# A nanobody against a RelE/StbE family toxin

The target was an addiction module toxin of the RelE/StbE family from Candidatus Nomurabacteria.

Target sequence: MLSIIESKKYKKSLKLYMQNKNFDVSKLEKIIELIQKRIPLDAKYHDHKLKGQLEGIRECHIYPNILLLYKILDKELILLLVDIGSHPKFF

Starting nanobody, numbered sequentially like the target: QVQLQESGGGLVQAGGSLRLSCTVSGRIYNIGTLGWFRQAAGKGREFVAAMRWSDSKTYHTDSVKGRFTISKDSAKNTMYLQMNSLKPEDTAVYYCAHYYMSFNVGLEDDYDNWGQGTQVTVSS

All structures and binding effects described here, however plausible, were computed rather than measured.

## CDR3 and the edge of CDR2

The first mutant, Phe103→Tyr in CDR3, scored about level with the starting design. Phenylalanine had packed against the target's Ile4 and Ile32. Tyrosine kept both, reached Leu81 and hydrogen-bonded to Glu6 and Tyr10. Small losses at the binder's Asn30 and Tyr99 may have offset these additions, and the starting sequence remained the working design.

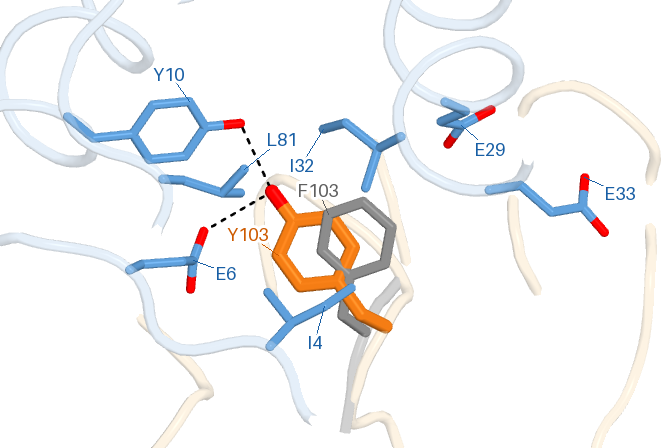
Phe103→Tyr near target Ile4, Glu6, Tyr10, Ile32 and Leu81, with the old side chain gray, the new one orange and target residues blue. In every panel, a dashed line is a polar contact in that particular model; the text counts only contacts that most of the models share.

Ser54→Asn in CDR2 left predicted binding essentially unchanged. Serine had only grazed the target's Ser26 and Glu29, and asparagine made no lasting contact, so there was probably little to lose. Serine stayed.

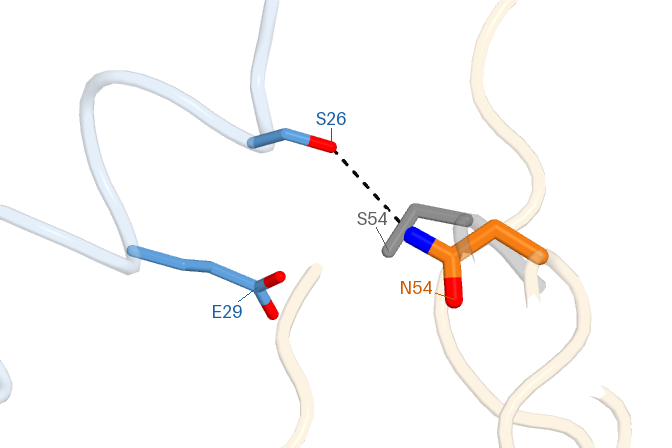
Ser54→Asn beside target Ser26 and Glu29.

With Asp112→Gln in CDR3, the modelled interface neither improved nor deteriorated. The neutral amide gave up a salt bridge to the target's Lys11, while the binder's Asn30, Tyr100 and Ser102 each picked up a contact. This ion pair seemed dispensable, but the replacement was not adopted.

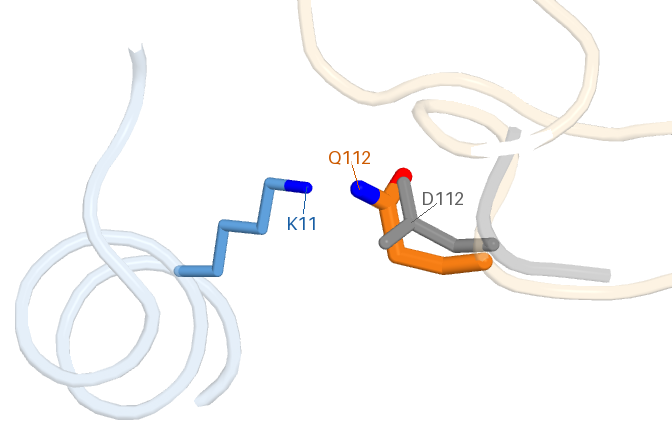
Asp112→Gln beside target Lys11.

Two CDR3 replacements together, Gly106→Arg and Asp110→Glu, gave a large predicted gain and became part of the working design. Position 106 had no steady contact with the target before or after. Asp110 had hydrogen-bonded to the target's Lys11 through its backbone, whereas the longer glutamate formed a salt bridge with that lysine, displacing the binder's Asp112 as its partner. Both acids lay near the like charge of target Glu6. The binder's Asn30, Arg52 and Met101 also gained packing, and this mutant alone could not divide the credit between the replacements.

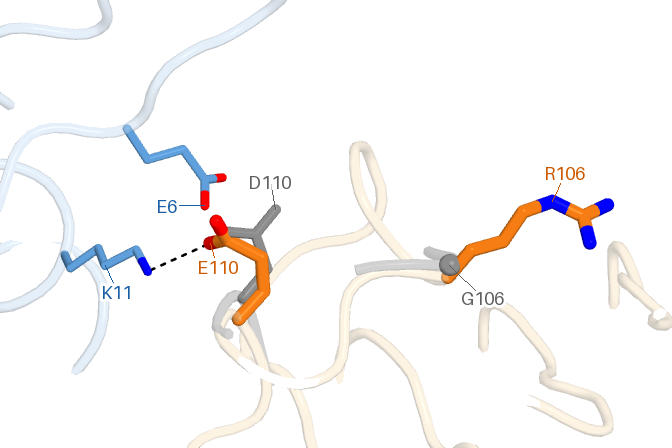
Asp110→Glu and Gly106→Arg, with target Glu6 and Lys11.

## Around Met18 and the adjoining target loop

Tyr29→Phe in CDR1 was predicted to bind more weakly and was dropped. The ring still lay against the target's Gln19, Asn20 and Lys21, but a backbone-to-backbone hydrogen bond with Met18 disappeared. Since that bond did not involve the hydroxyl, any effect of removing it was presumably indirect, perhaps a small shift of CDR1.

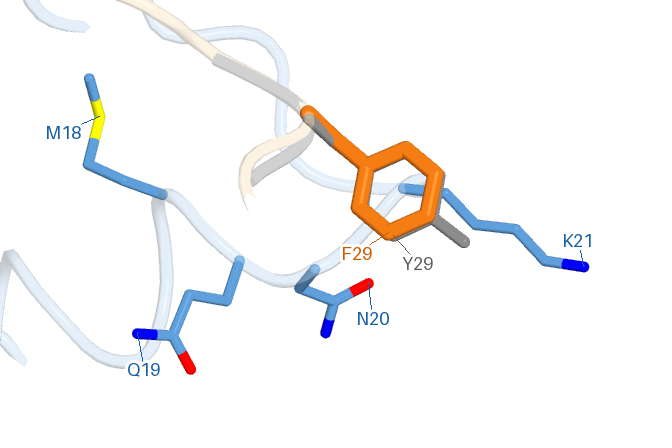
Tyr29→Phe against target Met18, Gln19, Asn20 and Lys21.

The CDR3 mutant Tyr100→Thr scored about the same as the working design, which was retained. Tyrosine had rested on the target's helical Lys15 and Met18; threonine packed on Leu14 and Met18, and the binder's Asp112 now paired with Lys15. A large ring was apparently unnecessary here.

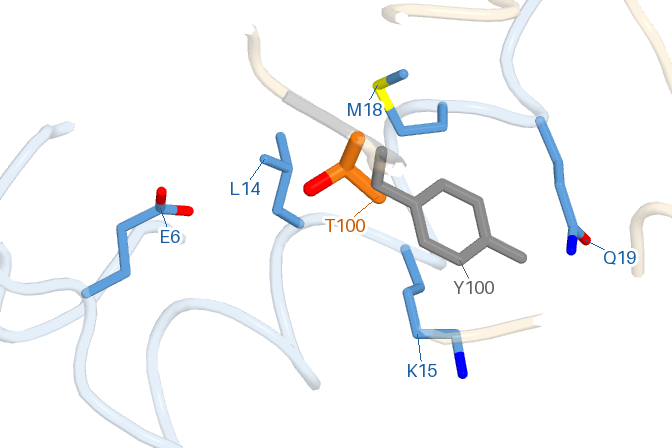
Tyr100→Thr near target Leu14, Lys15 and Met18.

Combining Ser54→Thr with Tyr100→His produced a large predicted loss, and neither was kept. In the working design, Ser54 had hydrogen-bonded to the target's Glu29; threonine packed on Ser26 instead, and the binder's Arg52 also lost its packing against Glu29. Histidine preserved tyrosine's contacts with target Lys15 and Met18. These modest changes did not readily explain so large a drop, nor show which replacement caused it.

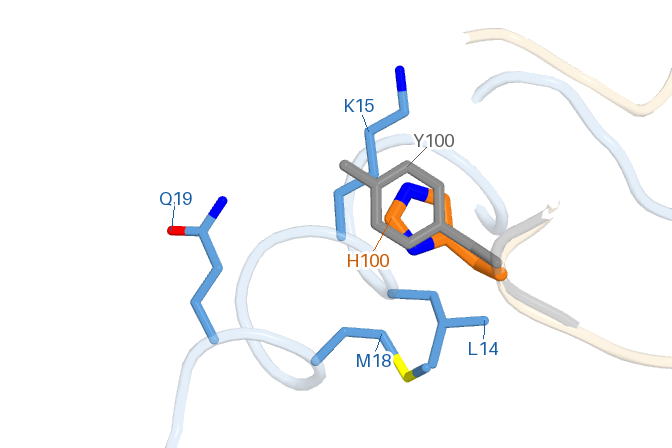
Tyr100→His near target Leu14, Lys15, Met18 and Gln19.

Asn30→Gln in CDR1 with Tyr99→Asp in CDR3 scored far below the working design and was discarded. Asn30 had hydrogen-bonded to the target backbone at Met18, Phe23 and Val25, while Tyr99 had packed on and hydrogen-bonded to target Glu6. The mutant could not be placed reliably on the target. A longer amide might have missed its backbone partners, and aspartate might have repelled Glu6, but the two possibilities could not be separated.

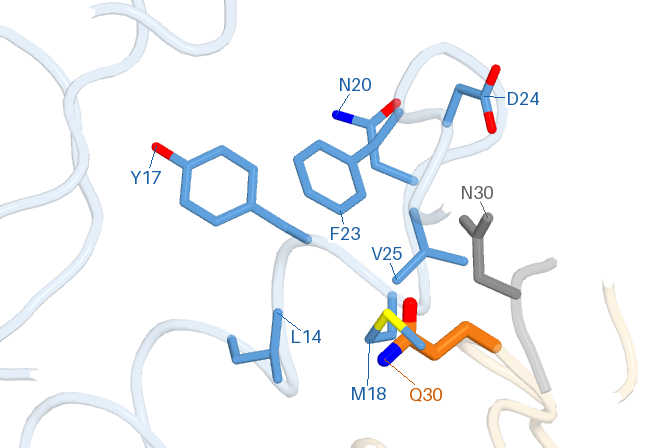
Asn30→Gln, overlaid on the earlier design's pose, near target Met18, Phe23 and Val25.

## CDR3 and CDR2 across the strand and helices

The modelled interface deteriorated sharply with Tyr100→Phe plus Phe103→His, so both were set aside. Phe100 kept the packing on target Lys15 and Met18. His103 still touched target Ile4 and Ile32 but traded Glu29 for Glu6, and the binder's Ser102 lost its hydrogen bond to Glu29. A polar ring may have suited the isoleucines poorly, although neither replacement was tested alone.

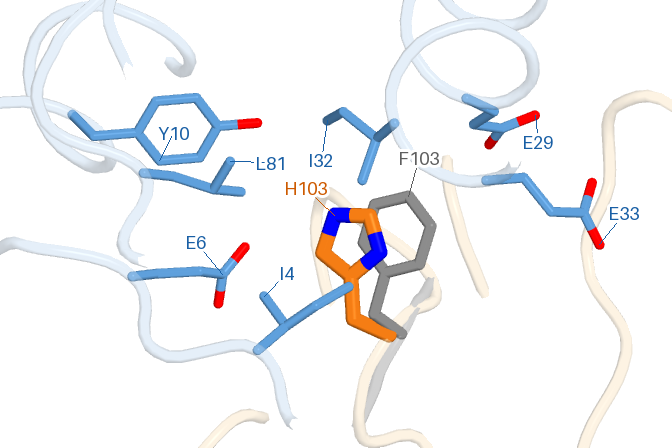
Phe103→His near target Ile4, Glu6, Glu29 and Ile32.

Met101→Lys was predicted to bind much more weakly and was not kept. Methionine had reached a hydrophobic patch formed by the target's Leu14, Val25 and Leu28, also touching Glu6 and Glu29. Lysine kept Leu14 but turned toward Glu6, forming a salt bridge close to the like charge of target Lys11. The binder's Tyr99 lost its hold on Glu6 as well. The new ion pair seemed poor compensation for the abandoned nonpolar packing.

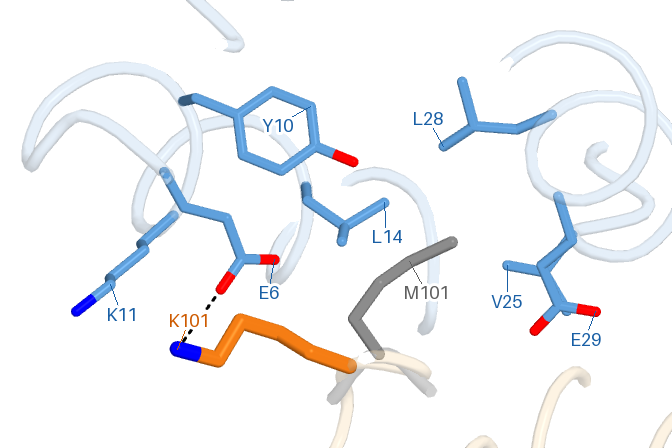
Met101→Lys among target Glu6, Lys11, Leu14, Val25, Leu28 and Glu29.

The reversion Glu110→Asp scored below the working design, so glutamate stayed. The shorter acid fell back to a backbone hydrogen bond with target Lys11, and the binder's Asp112 resumed the salt bridge. Because Arg106 was still present, this mutant showed that glutamate itself contributed to the earlier predicted gain, probably through its extra reach. It did not rule out a contribution from the arginine.

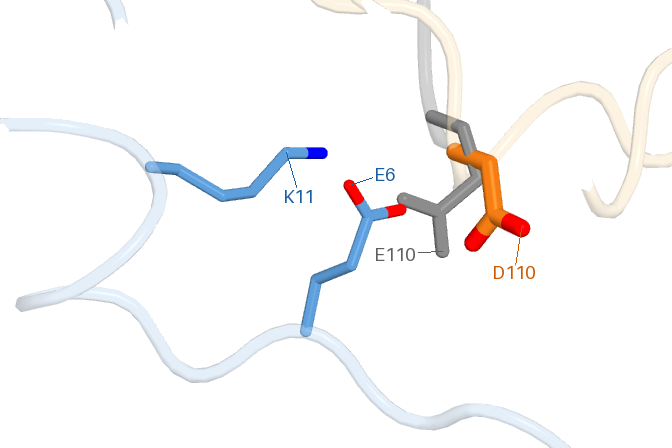
Glu110→Asp beside target Glu6 and Lys11.

A predicted loss followed Phe103→Val, which was also dropped. Valine touched Ile4 and Glu6 on the target's strand but no longer reached Glu29 or Ile32 on the helix. The neighbouring binder residue Asn104 lost its hydrogen bond to the Ile4 backbone. Given that tyrosine had been tolerated, the site appeared to favor a large ring spanning strand and helix.

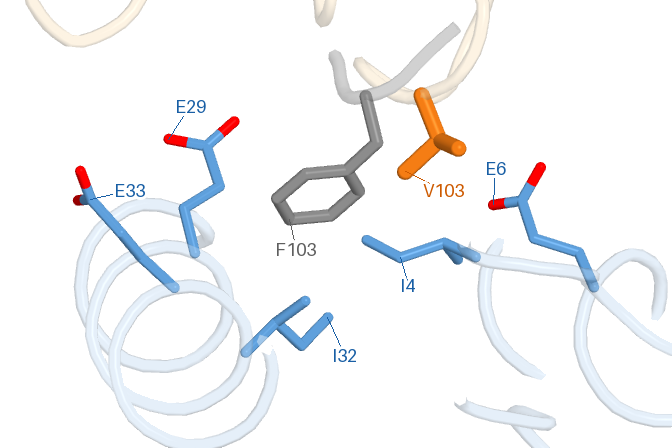
Phe103→Val near target Ile4, Glu6, Glu29 and Ile32.

Ser102→Asn was predicted to bind more weakly, and serine was retained. Its hydrogen bond to target Glu29 gave way to simple packing, while the binder's Arg52 and Phe103 both stopped packing on that glutamate. The small hydroxyl probably fitted this crowded spot better than an amide.

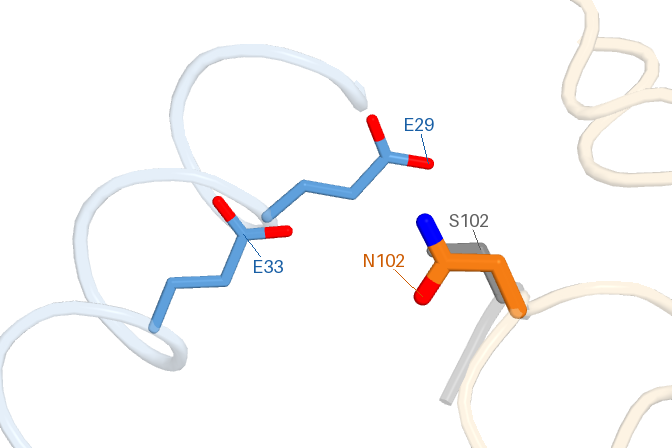
Ser102→Asn near target Glu29 and Glu33.

Although it conserved the charge, Arg52→Lys in CDR2 scored far below the working design and went no further. Arginine had packed along target Glu29 and formed a salt bridge with Glu33, one helical turn beyond. Lysine paired with Glu29 instead, and CDR1 lost contacts with target Met18, Asn20 and Phe23. Reaching Glu33 may have helped to seat the whole nanobody.

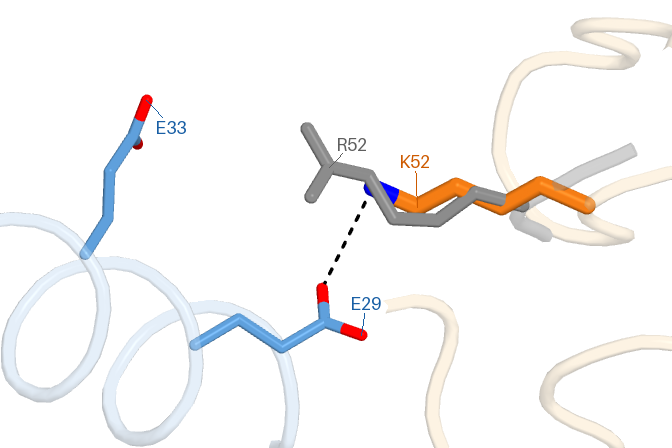
Arg52→Lys beside target Glu29 and Glu33.

## The target loop and the Lys11–Lys15 helix

Asn30→Asp in CDR1 brought a large predicted loss and was discarded. The hydrogen bonds to the target backbone vanished, leaving packing on Val25 and a negative charge near Asp24. Aspartate has nearly the shape of asparagine but lacks its side-chain hydrogen-bond donor, so lost bonding and repulsion probably both contributed.

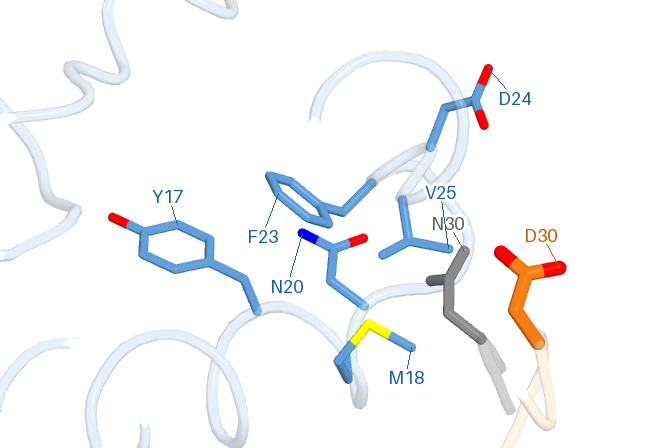
Asn30→Asp near target Met18, Phe23, Asp24 and Val25.

With Asn30→Met, the modelled interface again deteriorated greatly, and asparagine stayed. Methionine packed only on target Val25 and made none of the backbone hydrogen bonds, while the binder's Tyr29 lost contacts with Met18 and Asn20. Since this replacement was uncharged, the missing amide offered the simplest explanation for both mutants.

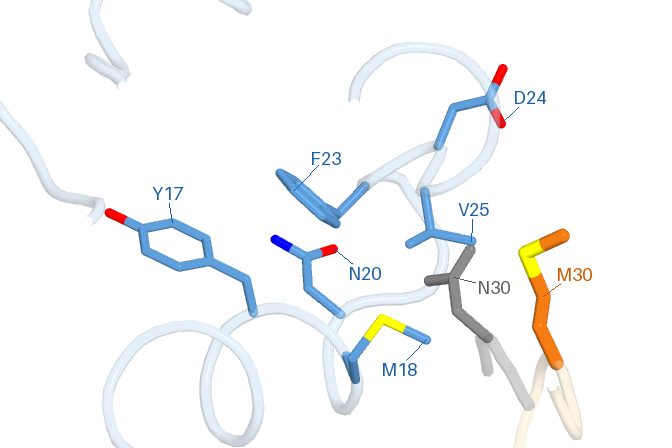
Asn30→Met near target Met18, Asn20, Phe23 and Val25.

Tyr100→Asp was predicted to bind more tightly and was carried into the working design. Aspartate kept the packing on target Met18 and formed a salt bridge with Lys15, which tyrosine had merely leaned on. Neutral threonine had brought no predicted gain, suggesting that charge mattered more than smaller size. CDR1 also resettled, losing some contacts while Arg27 met target Met18, and Tyr29 and Asn30 bonded to the backbone of target Gln19 and Asn20, respectively.

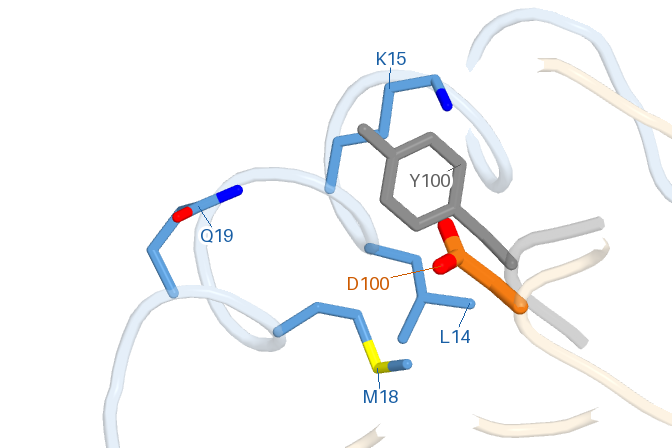
Tyr100→Asp near target Leu14, Lys15, Met18 and Gln19.

Tyr29→Asp scored far below this working design and was not adopted. Tyrosine had covered the target's Gln19, Asn20 and Lys21 and hydrogen-bonded to the Gln19 backbone. No trustworthy placement emerged for the mutant, so its contacts were unknown. Together with the milder predicted loss for phenylalanine, this suggested that both ring and hydroxyl were useful.

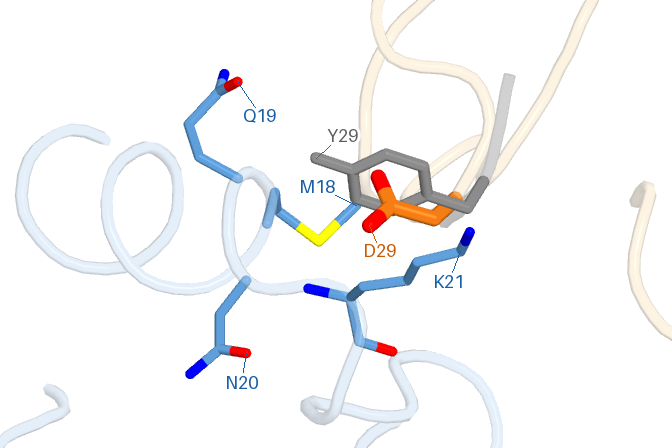
Tyr29→Asp, overlaid on the earlier design's pose, near target Met18, Gln19, Asn20 and Lys21.

For Glu110→Ile, the predicted loss was large, and glutamate remained. Isoleucine scarcely reached target Lys11. The binder's Asp112 took over the salt bridge, but several CDR1 contacts with target Met18 and Gln19 were lost. Removing the like charge near target Glu6 seemingly did not make up for losing a well-placed acid.

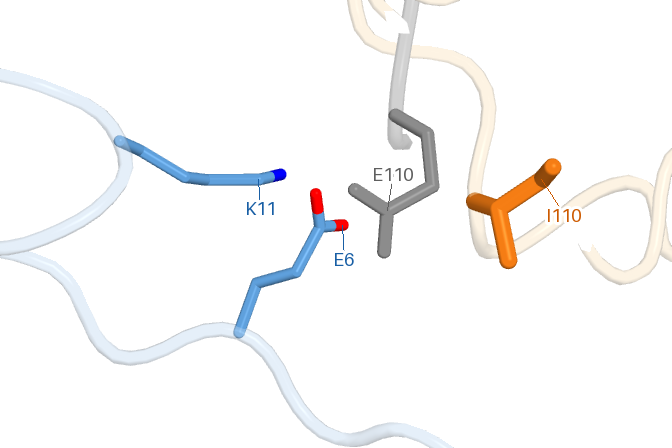
Glu110→Ile beside target Glu6 and Lys11.

## What the target wants from a binder

The best design carried Tyr100→Asp, Gly106→Arg and Asp110→Glu. It scored far above the starting nanobody, with a confidently modelled interface.

Final sequence: QVQLQESGGGLVQAGGSLRLSCTVSGRIYNIGTLGWFRQAAGKGREFVAAMRWSDSKTYHTDSVKGRFTISKDSAKNTMYLQMNSLKPEDTAVYYCAHYDMSFNVRLEDEYDNWGQGTQVTVSS

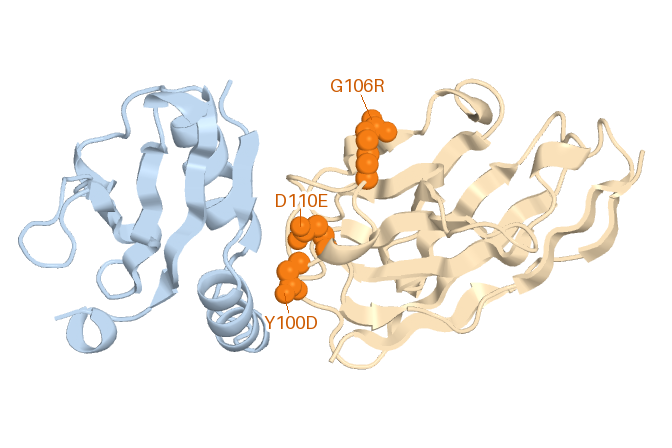
The final complex, with the target pale blue, the binder pale orange and side chains that differ from the start as orange spheres.

The predictions favored acids facing the target's helical lysines: Asp100 for Lys15, and the longer Glu110 for Lys11. They also favored nonpolar Met101 against target Leu14 and Leu28, and phenylalanine or tyrosine at binder position 103, bridging Ile4 and Ile32. Along the target's acidic helix face, the preferred partners were a small Ser102 for Glu29 and a long Arg52 for Glu33. In CDR1, Tyr29 and the Asn30 amide appeared to anchor the target loop. The binder's Tyr99 and Asn104 bonded to the target strand, but their importance, like that of Arg106, was never isolated. Positions 54 and 112 each tolerated a neutral amide in the starting design.

The predictions argued against removing the amide at binder position 30, shrinking the ring at 29 or 103, placing lysine at 52 or 101, and making 110 shorter or nonpolar. A new salt bridge was not enough on its own: the favored ones came with the surrounding packing and backbone hydrogen bonds largely intact.